Target: PIN domain-containing protein from Streptomycetaceae

Target sequence: MSGGYILDHTAVRALALGRPYMVARVIRSAQTAVPLYVPAVPFAQGLTESVLGEVYERLQDALAAPCFVFRALGEATCWSVAQIAHERATDIATAHAAHLALSTGLPVLTQQPDAYKRVDARIDTEQID

Starting minibinder sequence: FFAAKLLSDEEKRETAQSLFDLNGLVPGKTAEQVKAEYQNDPGKRAEYEAQFAGLSDDAQKVIYSYLRQ

Predicted structure:
């Protein structure tokens, strides 16, 4: 059954650092062809929170896997992200992941599931380490 | 993709555990229990190797890097 997972900024950081859940998730998603969606703002935020160098190479290798699907931030999405961030008093990385979760119905991989429950209780999350 | 040699011993255990959980393998057992059985019980070793044979090469490398410590 097709579906997928959305990575928030904590998941991007966890992957960049080689944390066990994210390593195992990428390995499984590569085998099963389940897409891993990486929104632009979470991607940039997770990168700024990571140590560059070896971590950057590890992330580049991971993102070459065909299961990763980058989701750019277009103008229409900017309006939605800004509204979510303002109304829910949350950062724009969380708001971008939340926007995708609401528009797709897909779960967010996150270290902070409560942040998404505060945005909208309909957002499904899967807690990562 | 991720080389097992880049993982610490603790990370290997935790990653093997996550691979078991996400793939629905060895239900009801921790990675430590599986390692002990793998190393000490030839019948369990054979059963586990059969369960893991369908996994990708990357998954098998991580799992066996832990089970064979």
């Amino acid at each position: 059954m097709s579906g997928g997972y959305i990575l928030d900024h904590t998941a991007v950081r966890a992957l960049a650092l080689g944390r066990p859940y994210m390593v195992a998730r990428v390995i499984r998603s590569a085998q099963t062809a389940v897409p891993l969606y990486v929104p632009a703002v979470p991607f940039a935020q997770g990168l700024t929170e990571s140590v560059l160098g070896e971590v950057y190479e590890r992330l580049q290798d991971a993102l070459a896997a065909p299961c990763f699907v980058f989701r750019a931030l277009g103008e229409a999405t900017c309006w939605s992200v800004a509204q979510i961030a303002h109304e829910r008093a949350t950062d724009i990385a969380t708001a971008h992941a939340a926007h995708l979760a609401l528009s797709t119905g897909l779960p967010v991989l996150t270290q902070q599931p409560d942040a998404y429950k505060r945005v909208d209780a309909r957002i499904d999350t899967e807690q990562i380490d | 993709f991720f080389a097992a040699k880049l993982l610490s011993d603790e990370e290997k255990r935790e990653t093997a555990q996550s691979l078991f959980d996400l793939n629905g393998l060895v239900p009801g057992k921790t990675a430590e229990q599986v390692k002990a059985e793998y190393q000490n019980d030839p019948g369990k070793r054979a059963e586990y190797e059969a369960q893991f044979a369908g996994l990708s090469d990357d998954a098998q490398k991580v799992i066996y890097s832990y089970l064979r410590q």

All structures and binding outcomes here come from computer prediction, and none has been measured.

## Variant 1

Is Leu7Phe/Leu55Asp worth making in the binder?

Result: Probably not; binding is predicted to fall sharply. These loop leucines only graze the target, at Gly18 and Gln31 respectively, yet the variant has no reliable placement. They may support the binder's own fold, though the swaps cannot be judged separately.

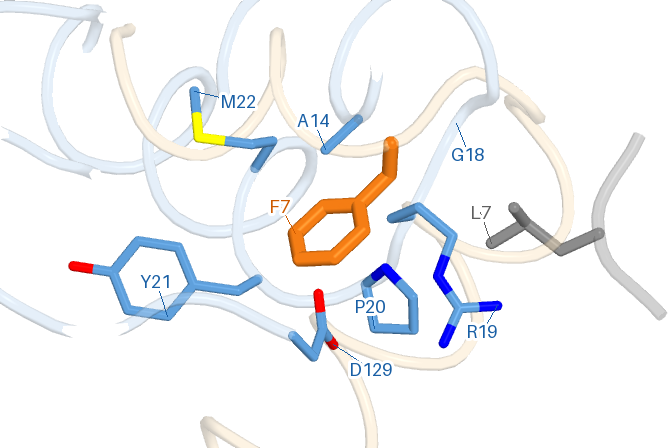
Leu7Phe, overlaid on the earlier design's pose near target Gly18 and Arg19, with the old side chain gray, the new one orange and target residues blue. Dashes in these pictures mark polar contacts in a single prediction; only those that persist from model to model count as bonds in the text.

## Variant 2

Does Phe1Leu retain less affinity than the incumbent, the best design so far?

Result: No, predicted affinity is about the same. The binder's first residue still rests against target Val26 and Ile27 but loses Asp61 and Ala62, suggesting that the ring's extra reach is dispensable. The starting design stays.

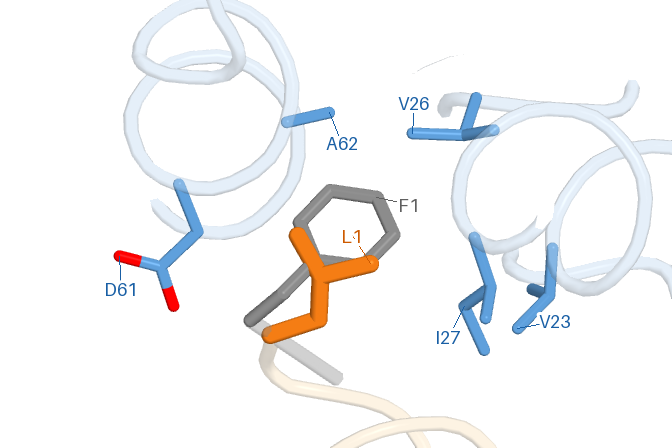
Phe1Leu with target Val26, Ile27, Asp61 and Ala62.

## Variant 3

Is Val62Ala bad news for binding?

Result: Yes, predicted binding drops. Binder Val62, in helix 4, only brushes target Ile27, and the alanine version docks uncertainly. So faint a contact does not explain the loss.

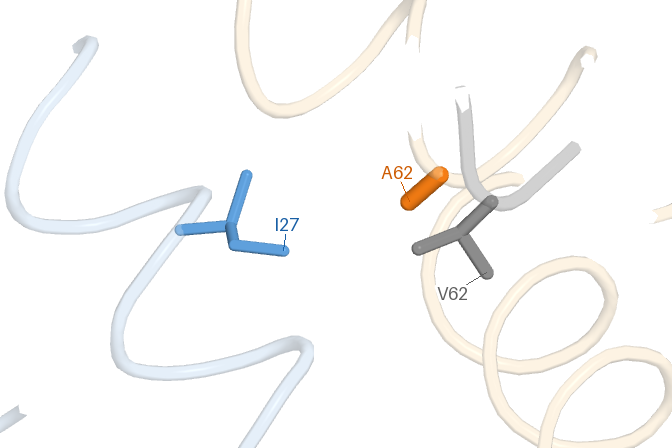
Val62Ala beside target Ile27.

## Variant 4

Will the target be bound less tightly after Leu6Arg?

Result: No, about equally tightly, the prediction says. Both leucine and arginine in this binder loop skim target Arg58, probably too lightly for the added charge to matter. The swap is not kept.

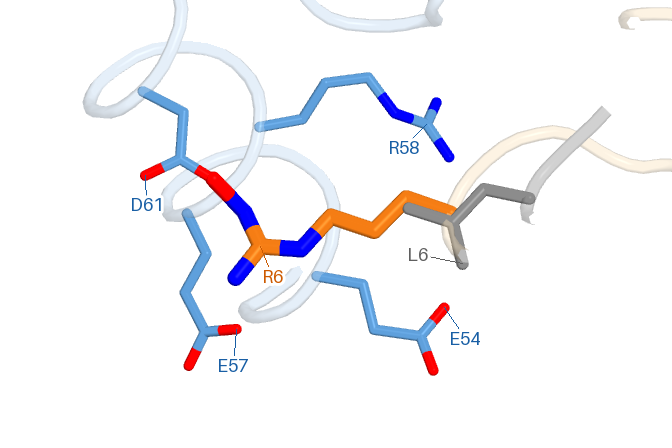
Leu6Arg with target Glu54, Glu57, Arg58 and Asp61.

## Variant 5

Is Thr15Ile worth trying?

Result: Probably not; weaker binding is expected. Binder Thr15, in helix 1, lies against target Pro20 and Val23, and isoleucine leaves the docking unresolved. Although it suits such nonpolar neighbors chemically, it may be too large.

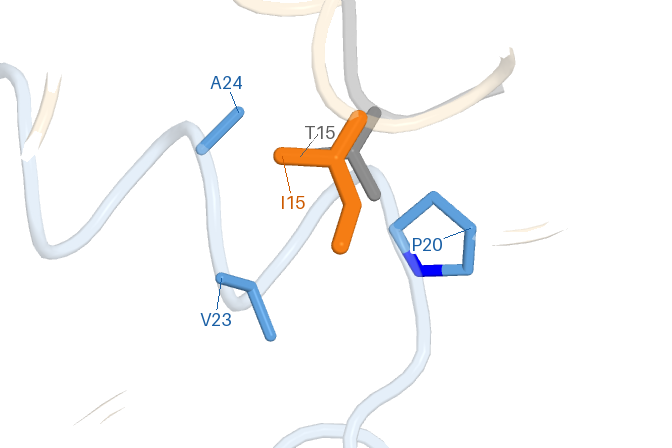
Thr15Ile with target Pro20, Val23 and Ala24.

## Variant 6

Does Phe2Met/Leu22Gln hold less affinity than the incumbent?

Result: Yes, far less is predicted. Binder Phe2 contacts target Val23. Binder Leu22, in helix 1, nestles against target Tyr21, Ala24 and Arg25, with a backbone hydrogen bond to Arg28. No dependable complex emerges after the swaps. Polar glutamine may suit that pocket poorly, but its effect is not isolated.

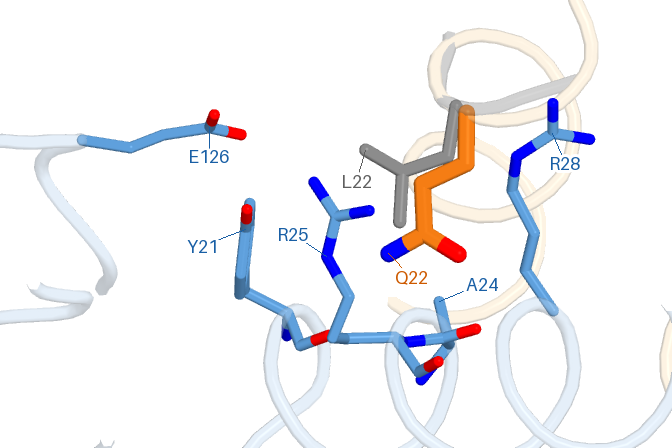
Leu22Gln, overlaid on the earlier design's pose, with target Tyr21, Ala24, Arg25 and Arg28.

## Variant 7

Does Leu22Tyr spell bad news for the binder?

Result: Yes, binding is computed to weaken. Leucine's fit against target Tyr21, Ala24 and Arg25 gives way to an uncertain arrangement. A rigid, hydroxyl-bearing ring may be hard to accommodate where an aliphatic chain fits.

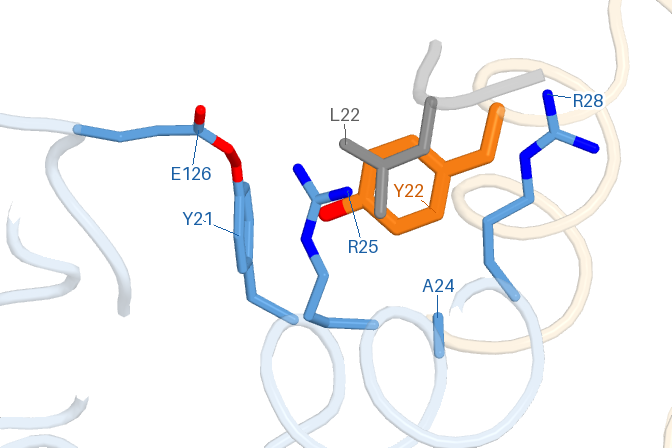
Leu22Tyr with target Tyr21, Ala24, Arg25 and Arg28.

## Variant 8

Will Asp58Tyr loosen the hold on the target?

Result: Yes, a looser hold is predicted. Binder Asp58, in helix 4, leans on target Ile27. Tyrosine might seem a better partner for that hydrophobic side chain, but the variant cannot be placed reliably, perhaps because the ring lacks room.

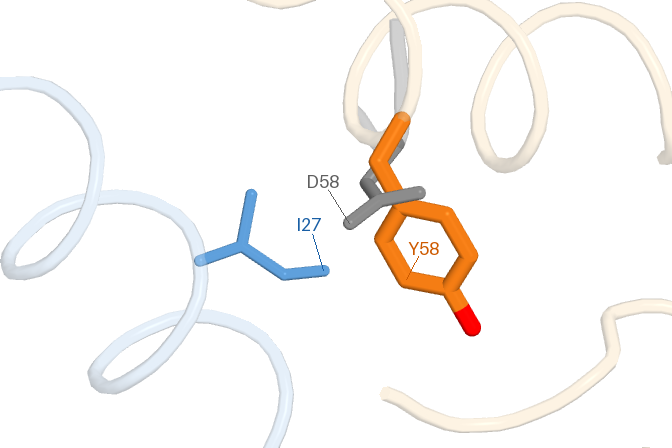
Asp58Tyr beside target Ile27.

## Variant 9

Would Glu14Met/Ser56Trp pay off?

Result: Probably not; a large loss of binding is predicted. Binder Glu14, in helix 1, touches target Pro20, while the binder's loop residue Ser56 sits against target Gln31 and makes a backbone hydrogen bond with it. The variant has no trustworthy pose. Tryptophan could crowd that close approach, though either swap may be responsible.

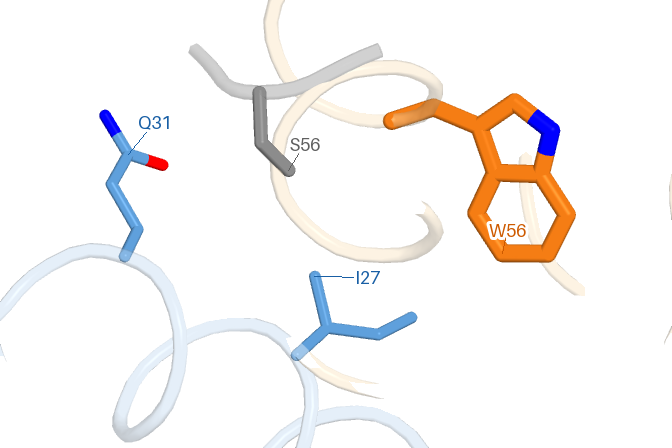
Ser56Trp, overlaid on the earlier design's pose, with target Ile27 and Gln31.

## Variant 10

Does Phe2Trp/Glu14Ile retain less affinity than the incumbent?

Result: Yes, it is expected to retain less. The original residues meet target Val23 and Pro20 respectively, while the new pair leaves the binder's position unclear. Glu14 has now been made hydrophobic twice with a loss, but always alongside another swap.

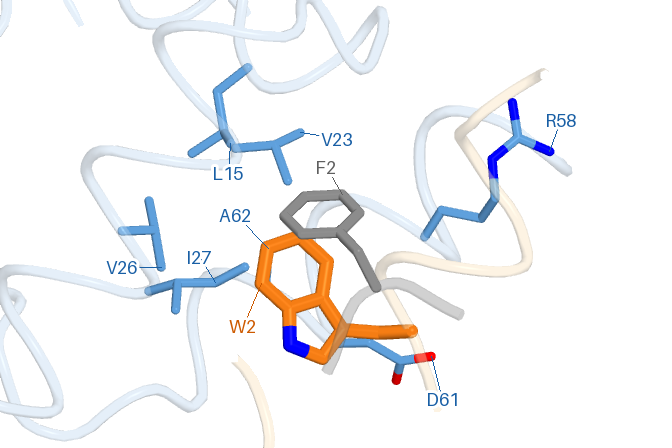
Phe2Trp with target Leu15, Val23, Val26 and Ile27.

## Variant 11

Is Phe2Leu/Leu22Met bad news for binding?

Result: No, it is good news: predicted binding improves. Binder Leu2 only grazes target Val23 and Ile27. Binder Met22 keeps target Tyr21, Ala24 and Arg25, and lies against Arg28 in place of the backbone hydrogen bond. Flexible methionine plausibly fits along the arginines' hydrocarbon stems, though this variant cannot apportion credit. Both swaps enter the incumbent.

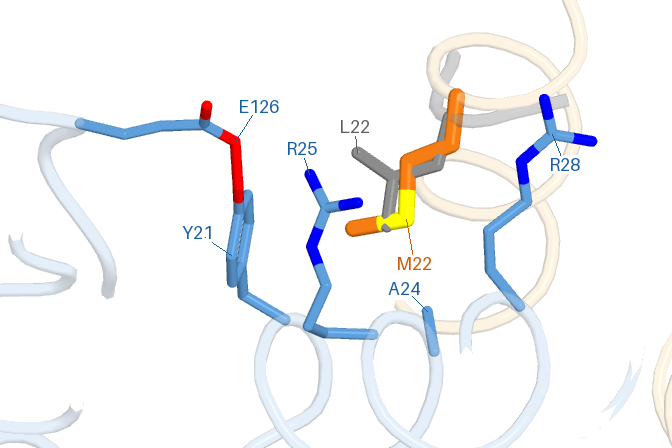
Leu22Met with target Tyr21, Ala24, Arg25 and Arg28.

## Variant 12

Will the target be bound less tightly after Thr15Ser?

Result: Yes, much less tightly in the prediction. In the incumbent, binder Thr15 rests on target Val23 and Ala24. Serine removes a methyl group, and no convincing pose remains. Since isoleucine also lost ground, this spot seems to need something close to threonine's size and shape.

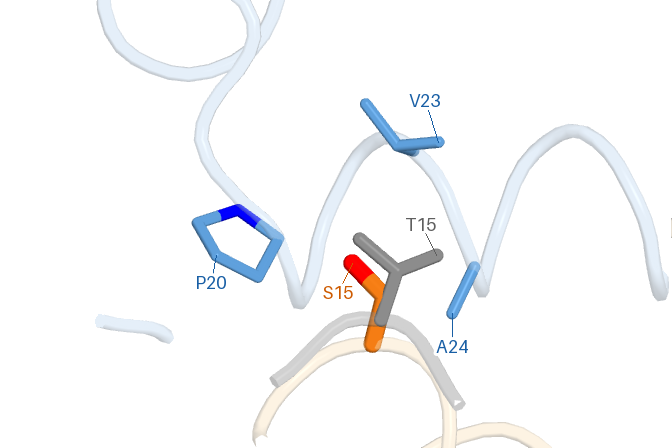
Thr15Ser with target Pro20, Val23 and Ala24.

## Variant 13

Is Met22Glu/Asn23Phe a worthwhile pair?

Result: Probably not; modelled binding falls steeply. Binder Met22 covers the patch around target Tyr21 and Arg25, and its helix neighbor Asn23 touches and hydrogen-bonds to target Arg28. The variant docks unreliably. Charge at the first position, bulk at the second, or both could be the cause.

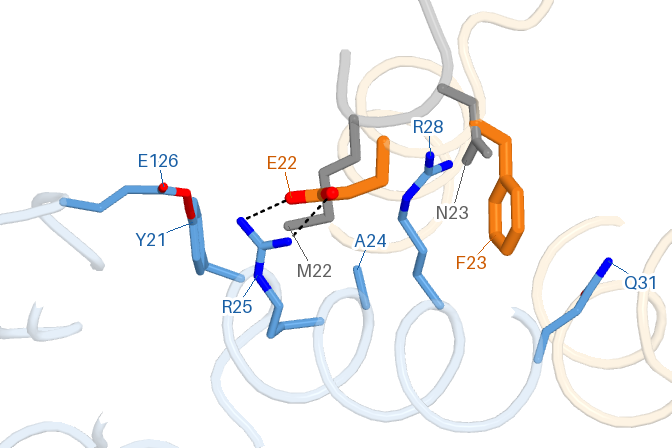
Met22Glu/Asn23Phe with target Tyr21, Ala24, Arg25 and Arg28.

## Variant 14

Does Asn23Thr retain less affinity than the incumbent?

Result: No, it is predicted to hold far more. Threonine gives up asparagine's hydrogen bond to target Arg28 but stays against that residue, and binder Leu19 now reaches it too. The compact side chain may let the arginine settle against the binder's helix, with close packing outweighing the lost bond. Thr23 is carried forward.

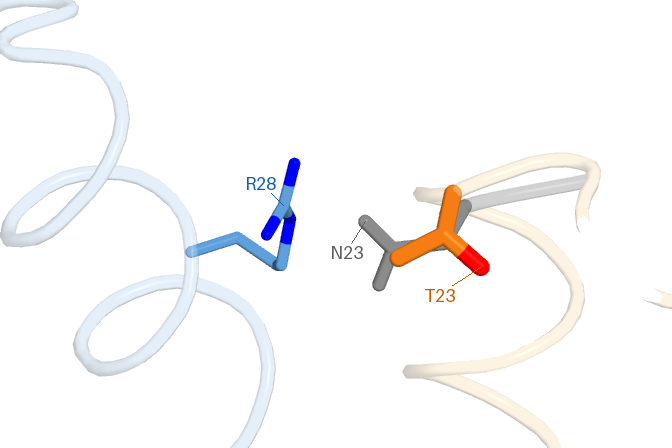
Asn23Thr beside target Arg28.

## Variant 15

Is Ser18Tyr bad news for the binder?

Result: No, good news, with stronger binding expected. Binder Ser18, in helix 1, hardly reaches target Tyr21 and Ala24, whereas tyrosine lies against Pro20 and Tyr21. Its ring apparently fills unused space, and both target rings are natural partners for an aromatic side chain. Binder Leu2 also settles onto target Val23, and binder Glu11 gains a salt bridge with target Arg19. Tyr18 joins the incumbent.

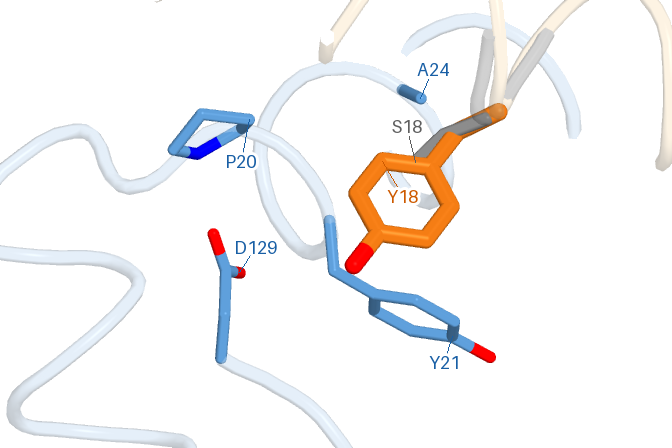
Ser18Tyr with target Pro20, Tyr21 and Ala24.

## Variant 16

Will the target be held less tightly after Leu2Asp/Glu11Asp?

Result: No, about as tightly by prediction. Binder position 2 loses target Val23 and Ile27 and finds no lasting partner. Binder Asp11, in helix 1, preserves both the salt bridge to target Arg19 and the contact with Pro20. This suggests that either acid serves and that position 2 adds little. Neither swap is kept.

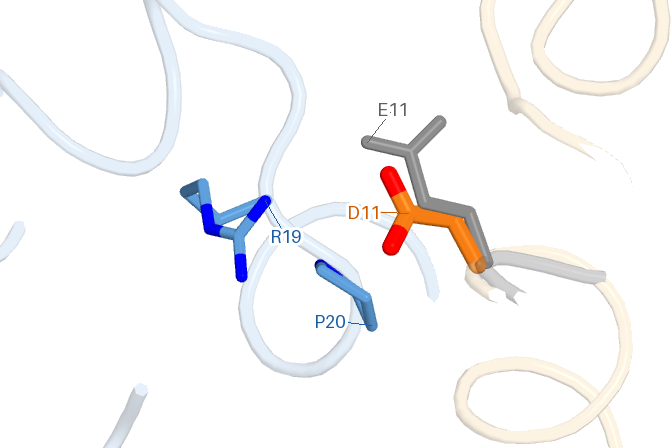
Glu11Asp with target Arg19 and Pro20.

## Variant 17

Is Leu2Ala worth it?

Result: Not for binding; little change is expected. Alanine gives up target Val23 and Ile27 but forms a backbone hydrogen bond with target Asp61, while binder Leu7 picks up Val23. The loop seems able to rearrange and compensate. The incumbent stands.

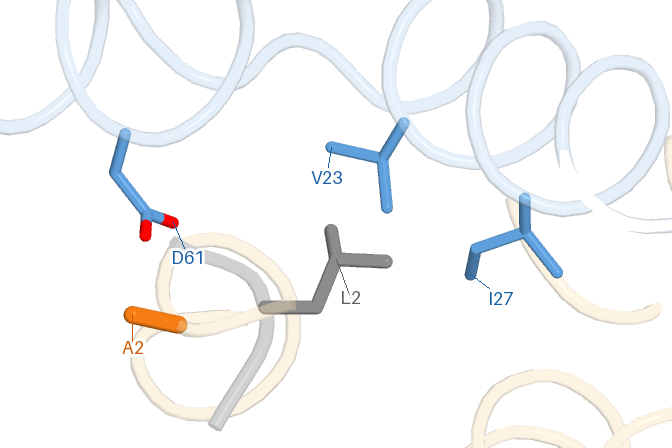
Leu2Ala with target Val23, Ile27 and Asp61.

## Variant 18

Does Leu2Phe keep less affinity than the incumbent?

Result: No, computed affinity is roughly unchanged. The restored ring meets target Leu15, Val23, Val26 and Ala62, a broader patch than leucine's, to no clear benefit. This suggests that Met22 drove the gain in variant 11, although the design has changed since. Leu2 stays.

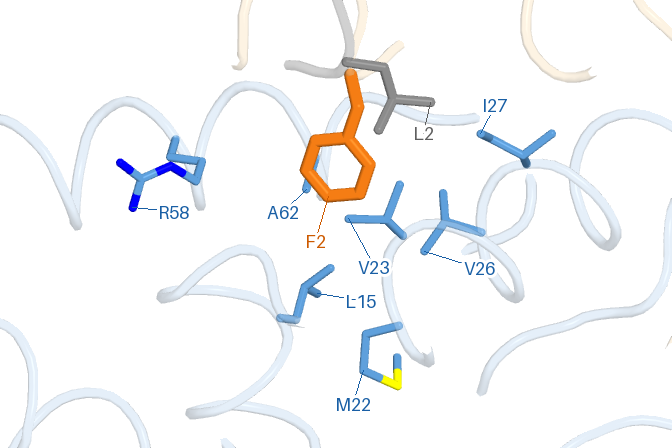
Leu2Phe with target Leu15, Val23, Val26 and Ala62.

## Variant 19

Is Met22Glu by itself bad news for binding?

Result: Yes, predicted binding declines. Glutamate forms a salt bridge with target Arg25 and still touches Arg28, but loses Tyr21 and Ala24. The charge pair apparently cannot repay the lost nonpolar packing, so Met22 stays.

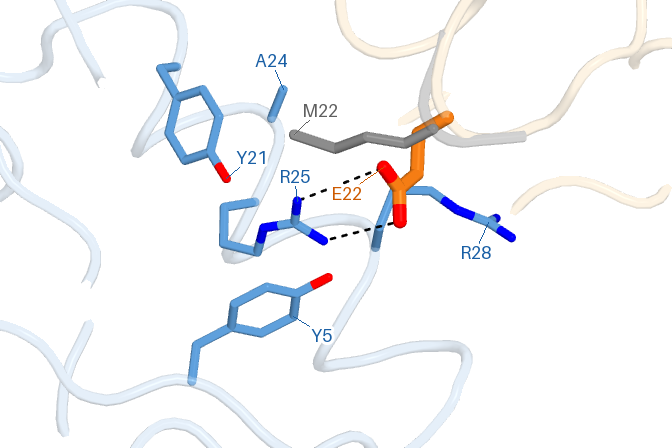
Met22Glu with target Tyr21, Ala24, Arg25 and Arg28.

## What the target wants

The best design overall is variant 15, carrying Phe2Leu/Ser18Tyr/Leu22Met/Asn23Thr. It is predicted to bind far better than the start, with a confidently modelled interface.

Final sequence: FLAAKLLSDEEKRETAQYLFDMTGLVPGKTAEQVKAEYQNDPGKRAEYEAQFAGLSDDAQKVIYSYLRQ

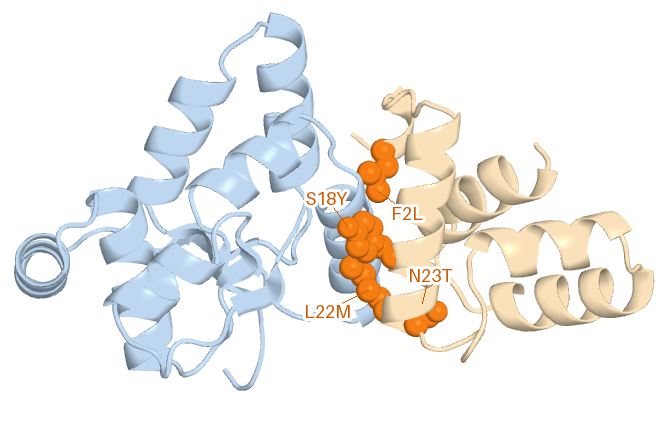
The final complex, with the target pale blue, the binder pale orange and side chains that differ from the start as orange spheres.

The predictions favor close packing of binder helix 1 against the target helix spanning Pro20 to Arg28. On the binder, that means threonine at 15 against target Val23 and Ala24, a tyrosine ring at 18 against Pro20 and Tyr21, and a flexible nonpolar chain such as methionine at 22. Compact threonine at 23 works beside Leu19 to cover target Arg28.

At the edges, an acid at binder position 11 pairs with target Arg19, binder Gly54 and Ser56 make backbone hydrogen bonds with target Gln31, and binder Asp58 rests on target Ile27. Binder positions 1, 2 and 6 appear tolerant and offer little gain.

The predictions discourage isoleucine or serine at binder position 15, tyrosine or glutamate at 22, tyrosine at 58 and alanine at 62. Swaps at 7, 14, 55 and 56, and phenylalanine at 23, lost ground only in pairs, so the case against each is weaker. Even beside this target's arginines, well-fitted packing is favored over a hydrogen bond or salt bridge that comes at its expense.